The target is an acyltransferase from the Terrabacteria group, possibly one domain of it.

Target sequence: MTIGRGDVWVPEPESPLGGFIIEDDVIICAGAKIVCARGFLTVGKGAVIGANAVVTKSVPAGEIWAGCPARKIGTR

Starting nanobody, numbered sequentially rather than by an antibody scheme: QVQLQESGGGLVQPGGSLRLSCAASGDVSDLLALGWYRQSPGKQRELVATIFFNGETDHVYSVKGRFTISRENAKNAWYLQMNSLKPEDTGVYYCHALFEDDEESWGQGTQVTVSS

All structures and binding effects here are computed predictions, so experiments could show something different.

## Step 1: N54I+L98I

Does N54I+L98I weaken binding?

Result: No, predicted binding looks unaffected, and the starting design stays. In the binder's CDR2 loop, residue 54 trades contact with target P11 for W9. In CDR3, isoleucine 98 keeps leucine's nonpolar contact with target P69 and adds C68, with no net benefit from the pair.

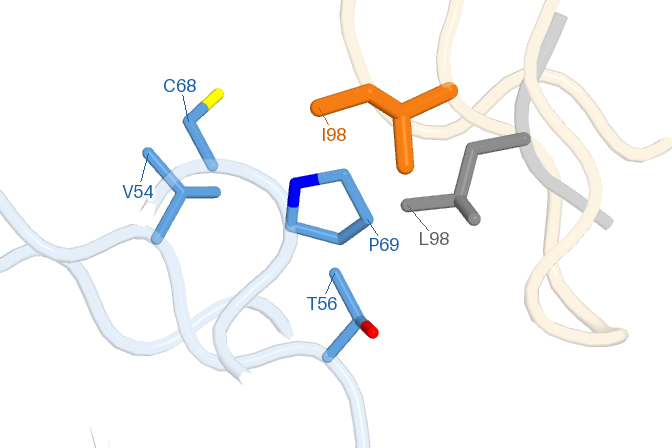
L98I near target V54, T56, C68 and P69, with the old side chain gray, the new one orange and target residues blue. The close-ups each come from a single predicted structure, whose polar contacts are dashed; the text goes by what most predictions agree on, which may be fewer bonds.

## Step 2: E56D+D58N

Would E56D+D58N hurt the binder's grip on the target?

Result: No, it is predicted to improve it, and both CDR2 mutations are kept. Binder E56 loses its hydrogen bond to target W9, and D58 its salt bridge to target K33; their replacements only graze the surface. Other contacts rearrange, with binder L47, F52 and L98 gaining target N52, V54 and C68, respectively. That packing may outweigh the losses.

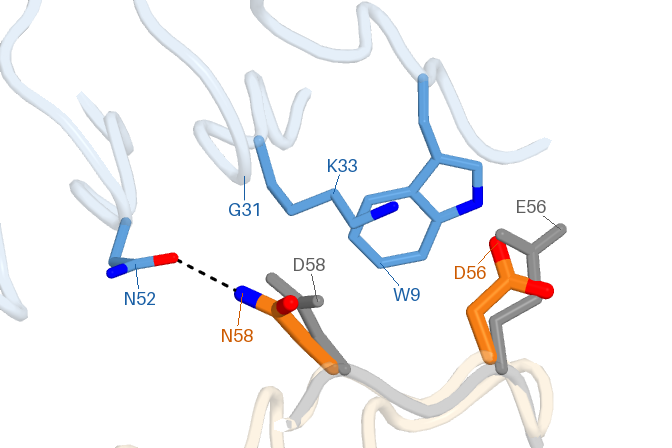
E56D+D58N near target W9, G31, K33 and N52, with the old binder laid onto the new pose.

## Step 3: N54L+D102S

Is binding lost with N54L+D102S?

Result: Yes, predicted binding declines sharply, and the pair is dropped. Beforehand, binder N54 rests on target W9, while binder D102 hydrogen-bonds to T56 and forms salt bridges with K57 and R71. Serine removes that charge, but the variant cannot be placed reliably, and neither mutation can be blamed alone.

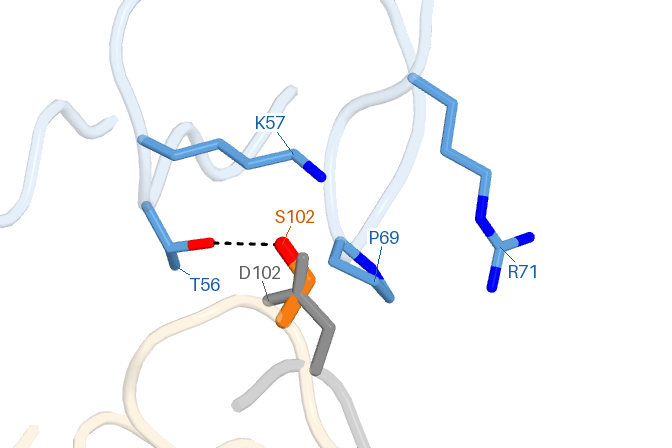
D102S near target T56, K57, P69 and R71.

## Step 4: E100D

With E100D, is binding tightened or loosened?

Result: Loosened, by the look of the prediction, so E100 stays. The shorter CDR3 acid still pairs with target R38, but binder D102 loses its packing against target P69. Reaching the arginine with one less carbon may pull on the loop in this pose.

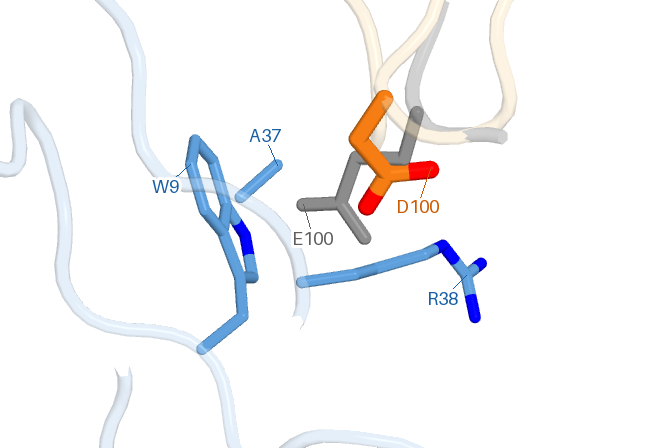
E100D near target W9, A37 and R38, with the old binder laid onto the new pose.

## Step 5: N54K

Which direction does affinity move with N54K?

Result: Nowhere much; computed affinity stays put, and N54 remains. Lysine lies against target W9 just as asparagine does, and its positive charge appears to find no partner.

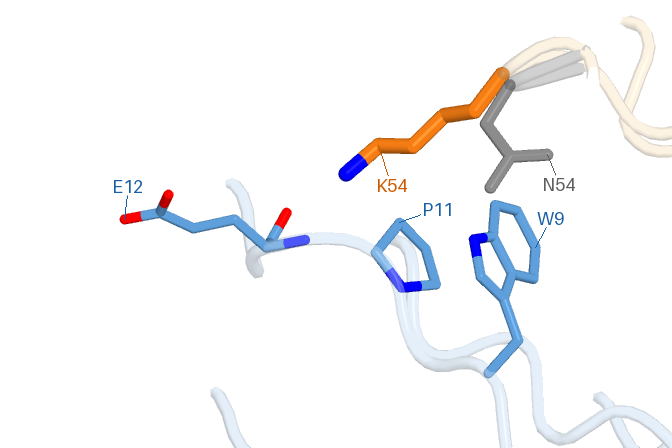
N54K near target W9, P11 and E12.

## Step 6: F53W+D102S

Does F53W+D102S give better affinity than the best design so far?

Result: No, predicted affinity is about equal, and neither mutation is kept. The larger ring at binder 53 retains target W9 and swaps P11 for K33 and V35. Binder S102 keeps the hydrogen bond to target T56 but forfeits the salt bridges to K57 and R71. Among other shifts, binder E104 picks up R71, which may compensate.

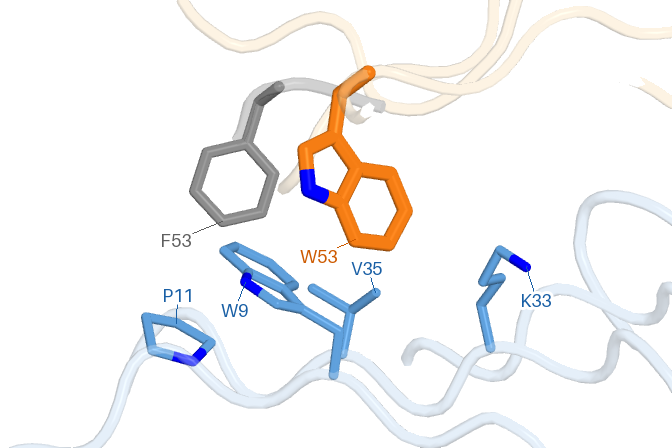
F53W near target W9, P11, K33 and V35.

## Step 7: L98I+E104G

Does L98I+E104G weaken binding?

Result: Yes, it is predicted to, and the pair is discarded. Before the change, binder L98 touches target V54, C68 and P69, and binder E104 also leans on P69. Glycine removes a side chain and may make CDR3 floppier, though there is no dependable structure to confirm this.

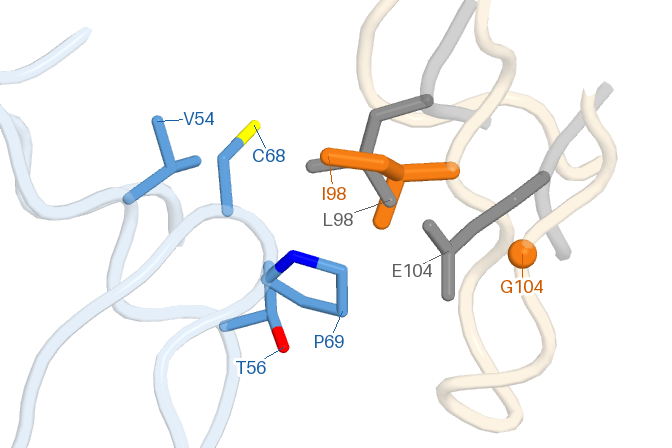
L98I+E104G near target V54, T56, C68 and P69.

## Step 8: F52M+L98V

Would F52M+L98V hurt the binder's grip?

Result: Yes, it is expected to weaken binding, so both are dropped. Methionine replaces a CDR2 ring that lies against target K33 and V54, while valine shortens the reach toward target V54, C68 and P69. Poorer nonpolar packing is plausible, but the variant's placement is uncertain.

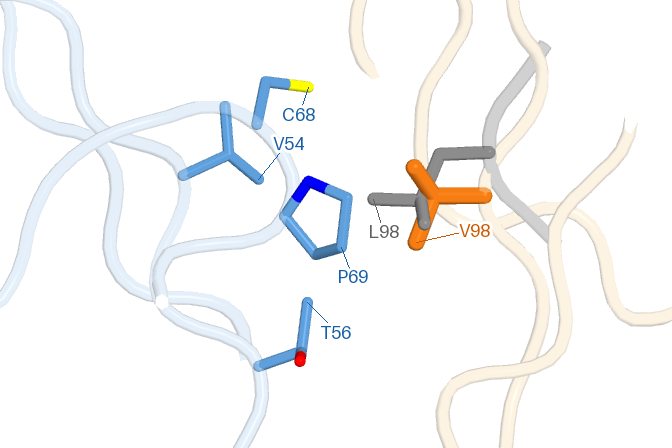
L98V near target V54, T56, C68 and P69.

## Step 9: L31F+A33L

Is binding lost with L31F+A33L?

Result: No, predicted binding gains greatly, and both CDR1 mutations carry forward. Neither old residue touches the target steadily. Now binder L33 nestles against target V54 and T56, and binder F31 brushes R38.

The pose shifts as well. Binder D30 gains a backbone hydrogen bond to target R38, framework Y37 hydrogen-bonds to the backbone of target C68, and framework L47 meets C68 too, while the packing gained in step 2 disappears. Leucine may fill space that alanine leaves empty, but the two mutations are not tested separately.

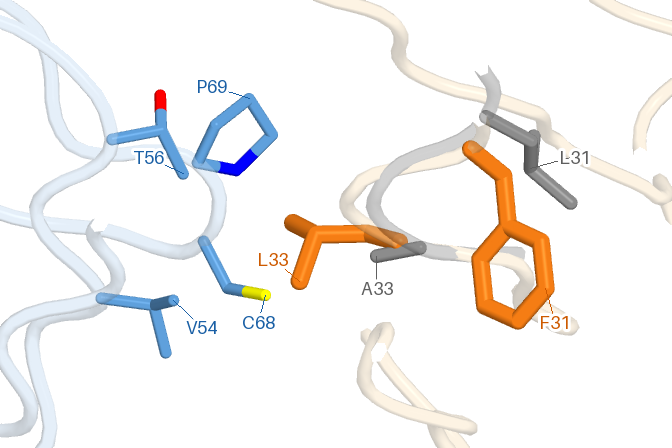
L31F+A33L near target V54, T56, C68 and P69, with the old binder laid onto the new pose.

## Step 10: F52D+N58Y

With F52D+N58Y, is binding tightened or loosened?

Result: Greatly loosened, according to the prediction, and the pair is rejected. Binder F52 covers target W9, K33 and V35, whereas binder N58 only skims K33. A small acid probably suits this largely nonpolar patch poorly, and tyrosine may crowd its edge. No trustworthy pose emerges to settle it.

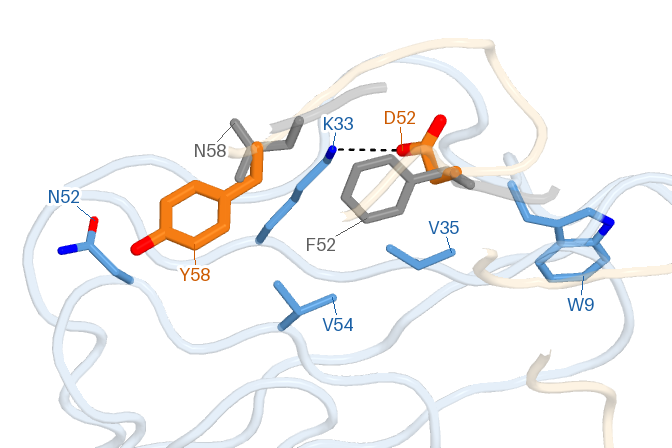
F52D+N58Y near target W9, K33, V35, N52 and V54.

## Step 11: F31I+L98F

Which direction does affinity move with F31I+L98F?

Result: Steeply downward in the prediction, so neither is kept. Binder L98 fits against target T56 and P69, where a rigid ring may be too bulky. Binder F31, lightly touching target R38, loses its ring at the same time. The new contacts are unresolved.

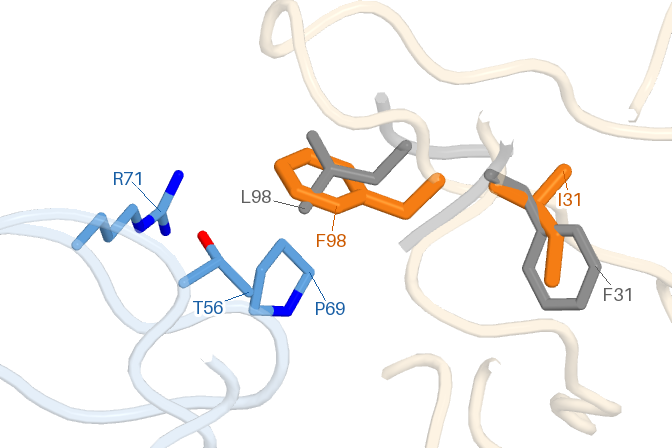
F31I+L98F near target T56, P69 and R71.

## Step 12: L33W

Does L33W give better affinity than the best design so far?

Result: No, predicted affinity is far poorer, and L33 stays. Leucine sits against target V54 and T56, whereas the tryptophan variant finds no convincing placement. This single change suggests that the site has room for a medium aliphatic side chain but not a double ring.

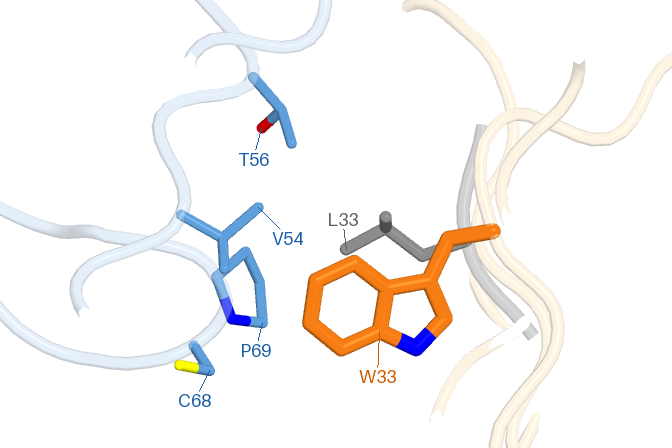
L33W near target V54, T56, C68 and P69.

## Step 13: E100D

Does E100D weaken binding on the current design?

Result: No, it strengthens predicted binding and is kept. Aspartate preserves the salt bridge to target R38 and also packs against it, while binder F31 gains a backbone hydrogen bond to the same arginine. This mutation is unfavorable in step 4, so the pose adopted in step 9 probably suits the shorter acid. A mutation's value can depend on the rest of the design.

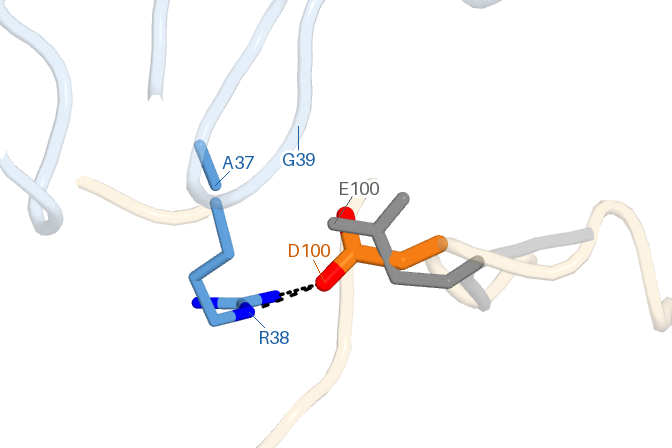
E100D near target A37, R38 and G39.

## Step 14: F31I+E104D

Would F31I+E104D hurt the binder's grip?

Result: Yes, modelled binding weakens greatly, and the pair is dropped. Beforehand, binder F31 has its backbone bond to target R38, and binder E104 a salt bridge to R71. Isoleucine might reshape CDR1, and aspartate might fall short of R71, but no reliable pose shows either.

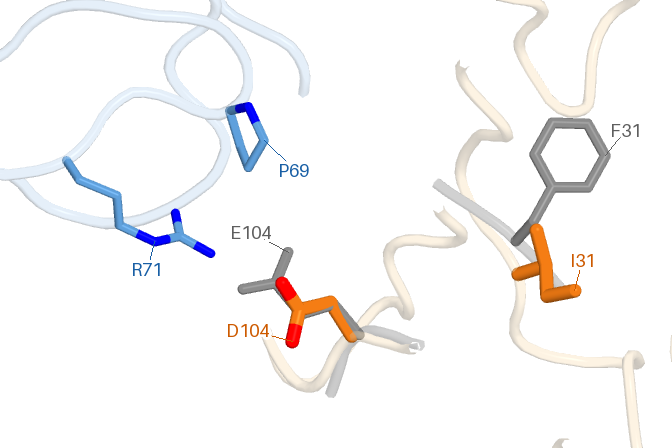
F31I+E104D near target P69 and R71, with the variant laid onto the earlier design's pose.

## Step 15: F53W+D100N

Is binding lost with F53W+D100N?

Result: Yes, predicted binding declines steeply, and neither is retained. Binder F53 now lies against target P11 through E14 and V35 through A37, so tryptophan, tolerated alongside D102S in step 6, may no longer fit. D100N also removes the charge that pairs with target R38. With the variant's position uncertain, either could be responsible.

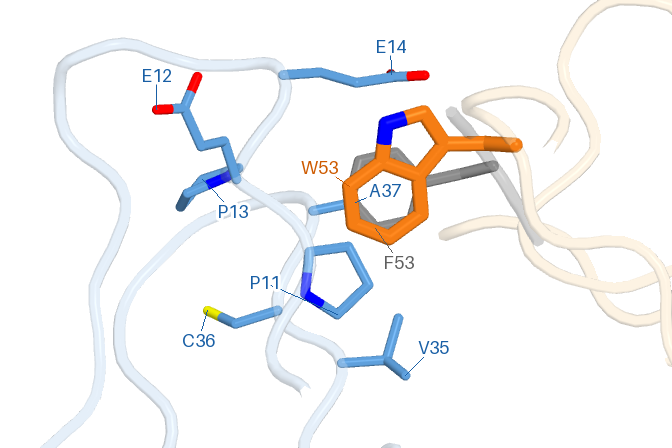
F53W near target P11 through E14 and V35 through A37.

## Step 16: F31I+D100T

With F31I+D100T, is binding tightened or loosened?

Result: Much loosened, as modelled, and the pair is set aside. Both original residues hold target R38, and neutral threonine cannot replace aspartate's salt bridge. The new contacts cannot be established. All three F31I variants fare badly, which casts suspicion on it, though each carries a second mutation.

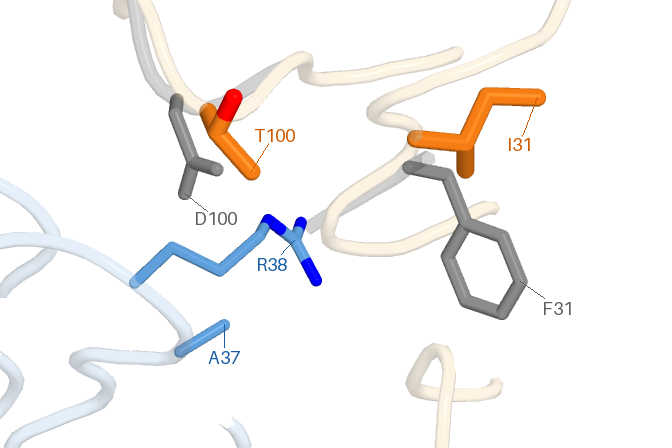
F31I+D100T near target A37 and R38, with the variant laid onto the earlier design's pose.

## Step 17: D102E

Which direction does affinity move with D102E?

Result: Downward, by prediction, so D102 stays. Aspartate forms salt bridges to both target K57 and R71, while glutamate keeps only K57. The charge is unchanged, so the extra length probably carries it away from the spot where it can serve both.

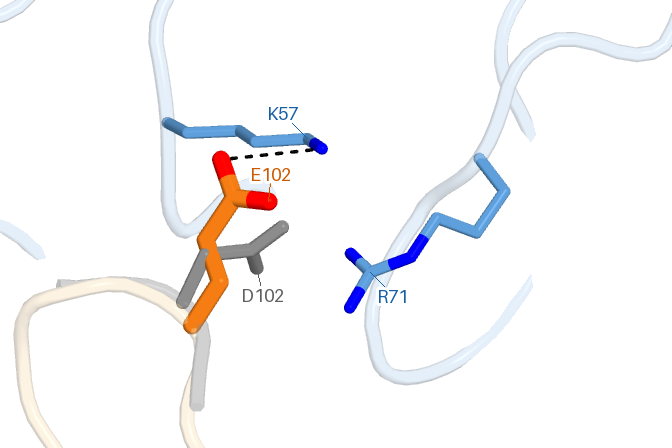
D102E near target K57 and R71.

## Step 18: F31Y

Does F31Y give better affinity than the best design so far?

Result: No, computed affinity is poorer, and F31 remains. Tyrosine adds a hydroxyl but keeps the backbone hydrogen bond to target R38, so the contacts do not explain the decline.

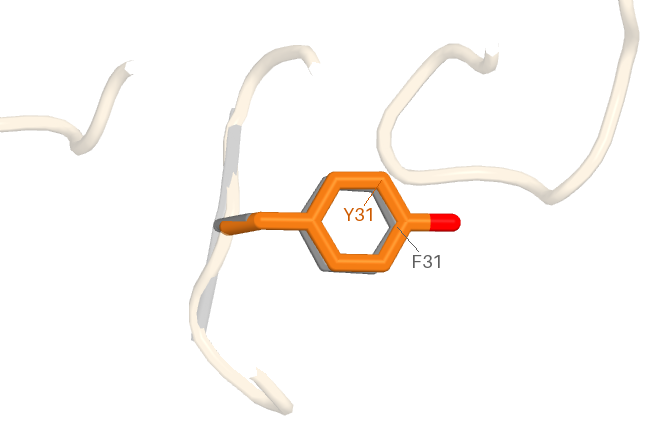
F31Y, with no target residue close enough to be drawn.

## Step 19: F31W+N58L

Does F31W+N58L weaken binding?

Result: Yes, it does in the prediction, and both are dropped. Binder W31 loses the backbone bond to target R38, and L58, like the asparagine it replaces, only grazes the target. Binder F52 gains target V54, but binder L32 lets go of V35 and T56, suggesting that the larger ring disturbs CDR1.

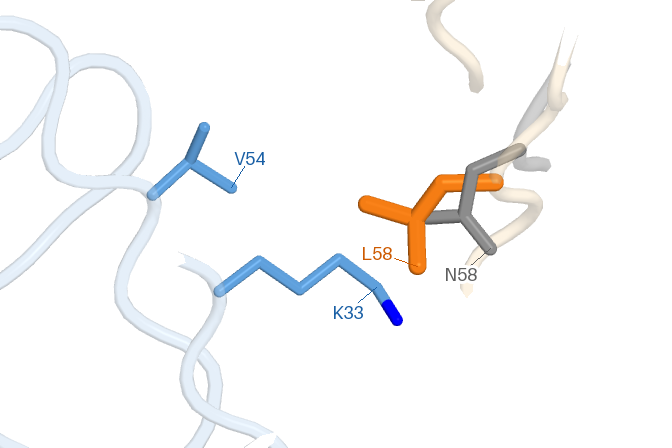
N58L near target K33 and V54.

## What this target wants

The best design overall comes from step 13. It carries L31F+A33L+E56D+D58N+E100D and is predicted to bind far better than the start.

Final sequence: QVQLQESGGGLVQPGGSLRLSCAASGDVSDFLLLGWYRQSPGKQRELVATIFFNGDTNHVYSVKGRFTISRENAKNAWYLQMNSLKPEDTGVYYCHALFDDDEESWGQGTQVTVSS

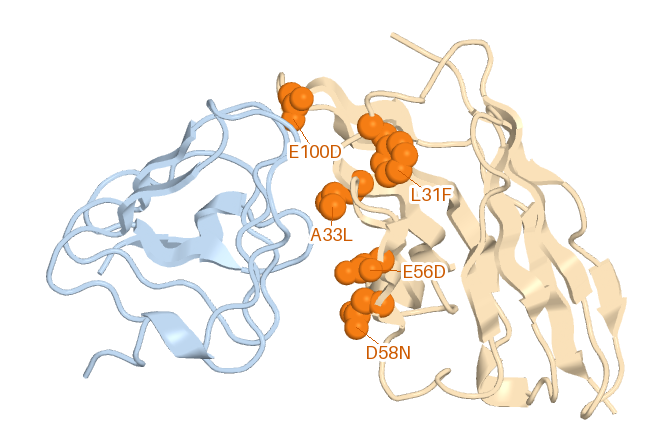
The final complex, with the target pale blue, the binder pale orange and side chains that differ from the start as orange spheres.

The predictions favor a closely fitted nonpolar core. Binder F52 covers target W9, K33 and V35, and binder F53 meets the loops around target P11 and C36. Leucines at binder 32, 33 and 98 surround target T56, while framework Y37 and L47 hold C68. Phenylalanine is preferred at binder 31, although its contact is a backbone hydrogen bond, and binder D56 and N58 are favored as a pair.

They also favor CDR3 acids matched in length to the target's basic residues: D100 for R38 in the final pose, D102 for K57 and R71, and, less certainly, E104 for R71. They disfavor tryptophan at binder 33, tyrosine at 31 and glutamate at 102. On the weaker evidence of paired mutations, they also argue against isoleucine or tryptophan at 31, replacing F52 or L98, and removing the charge at 100.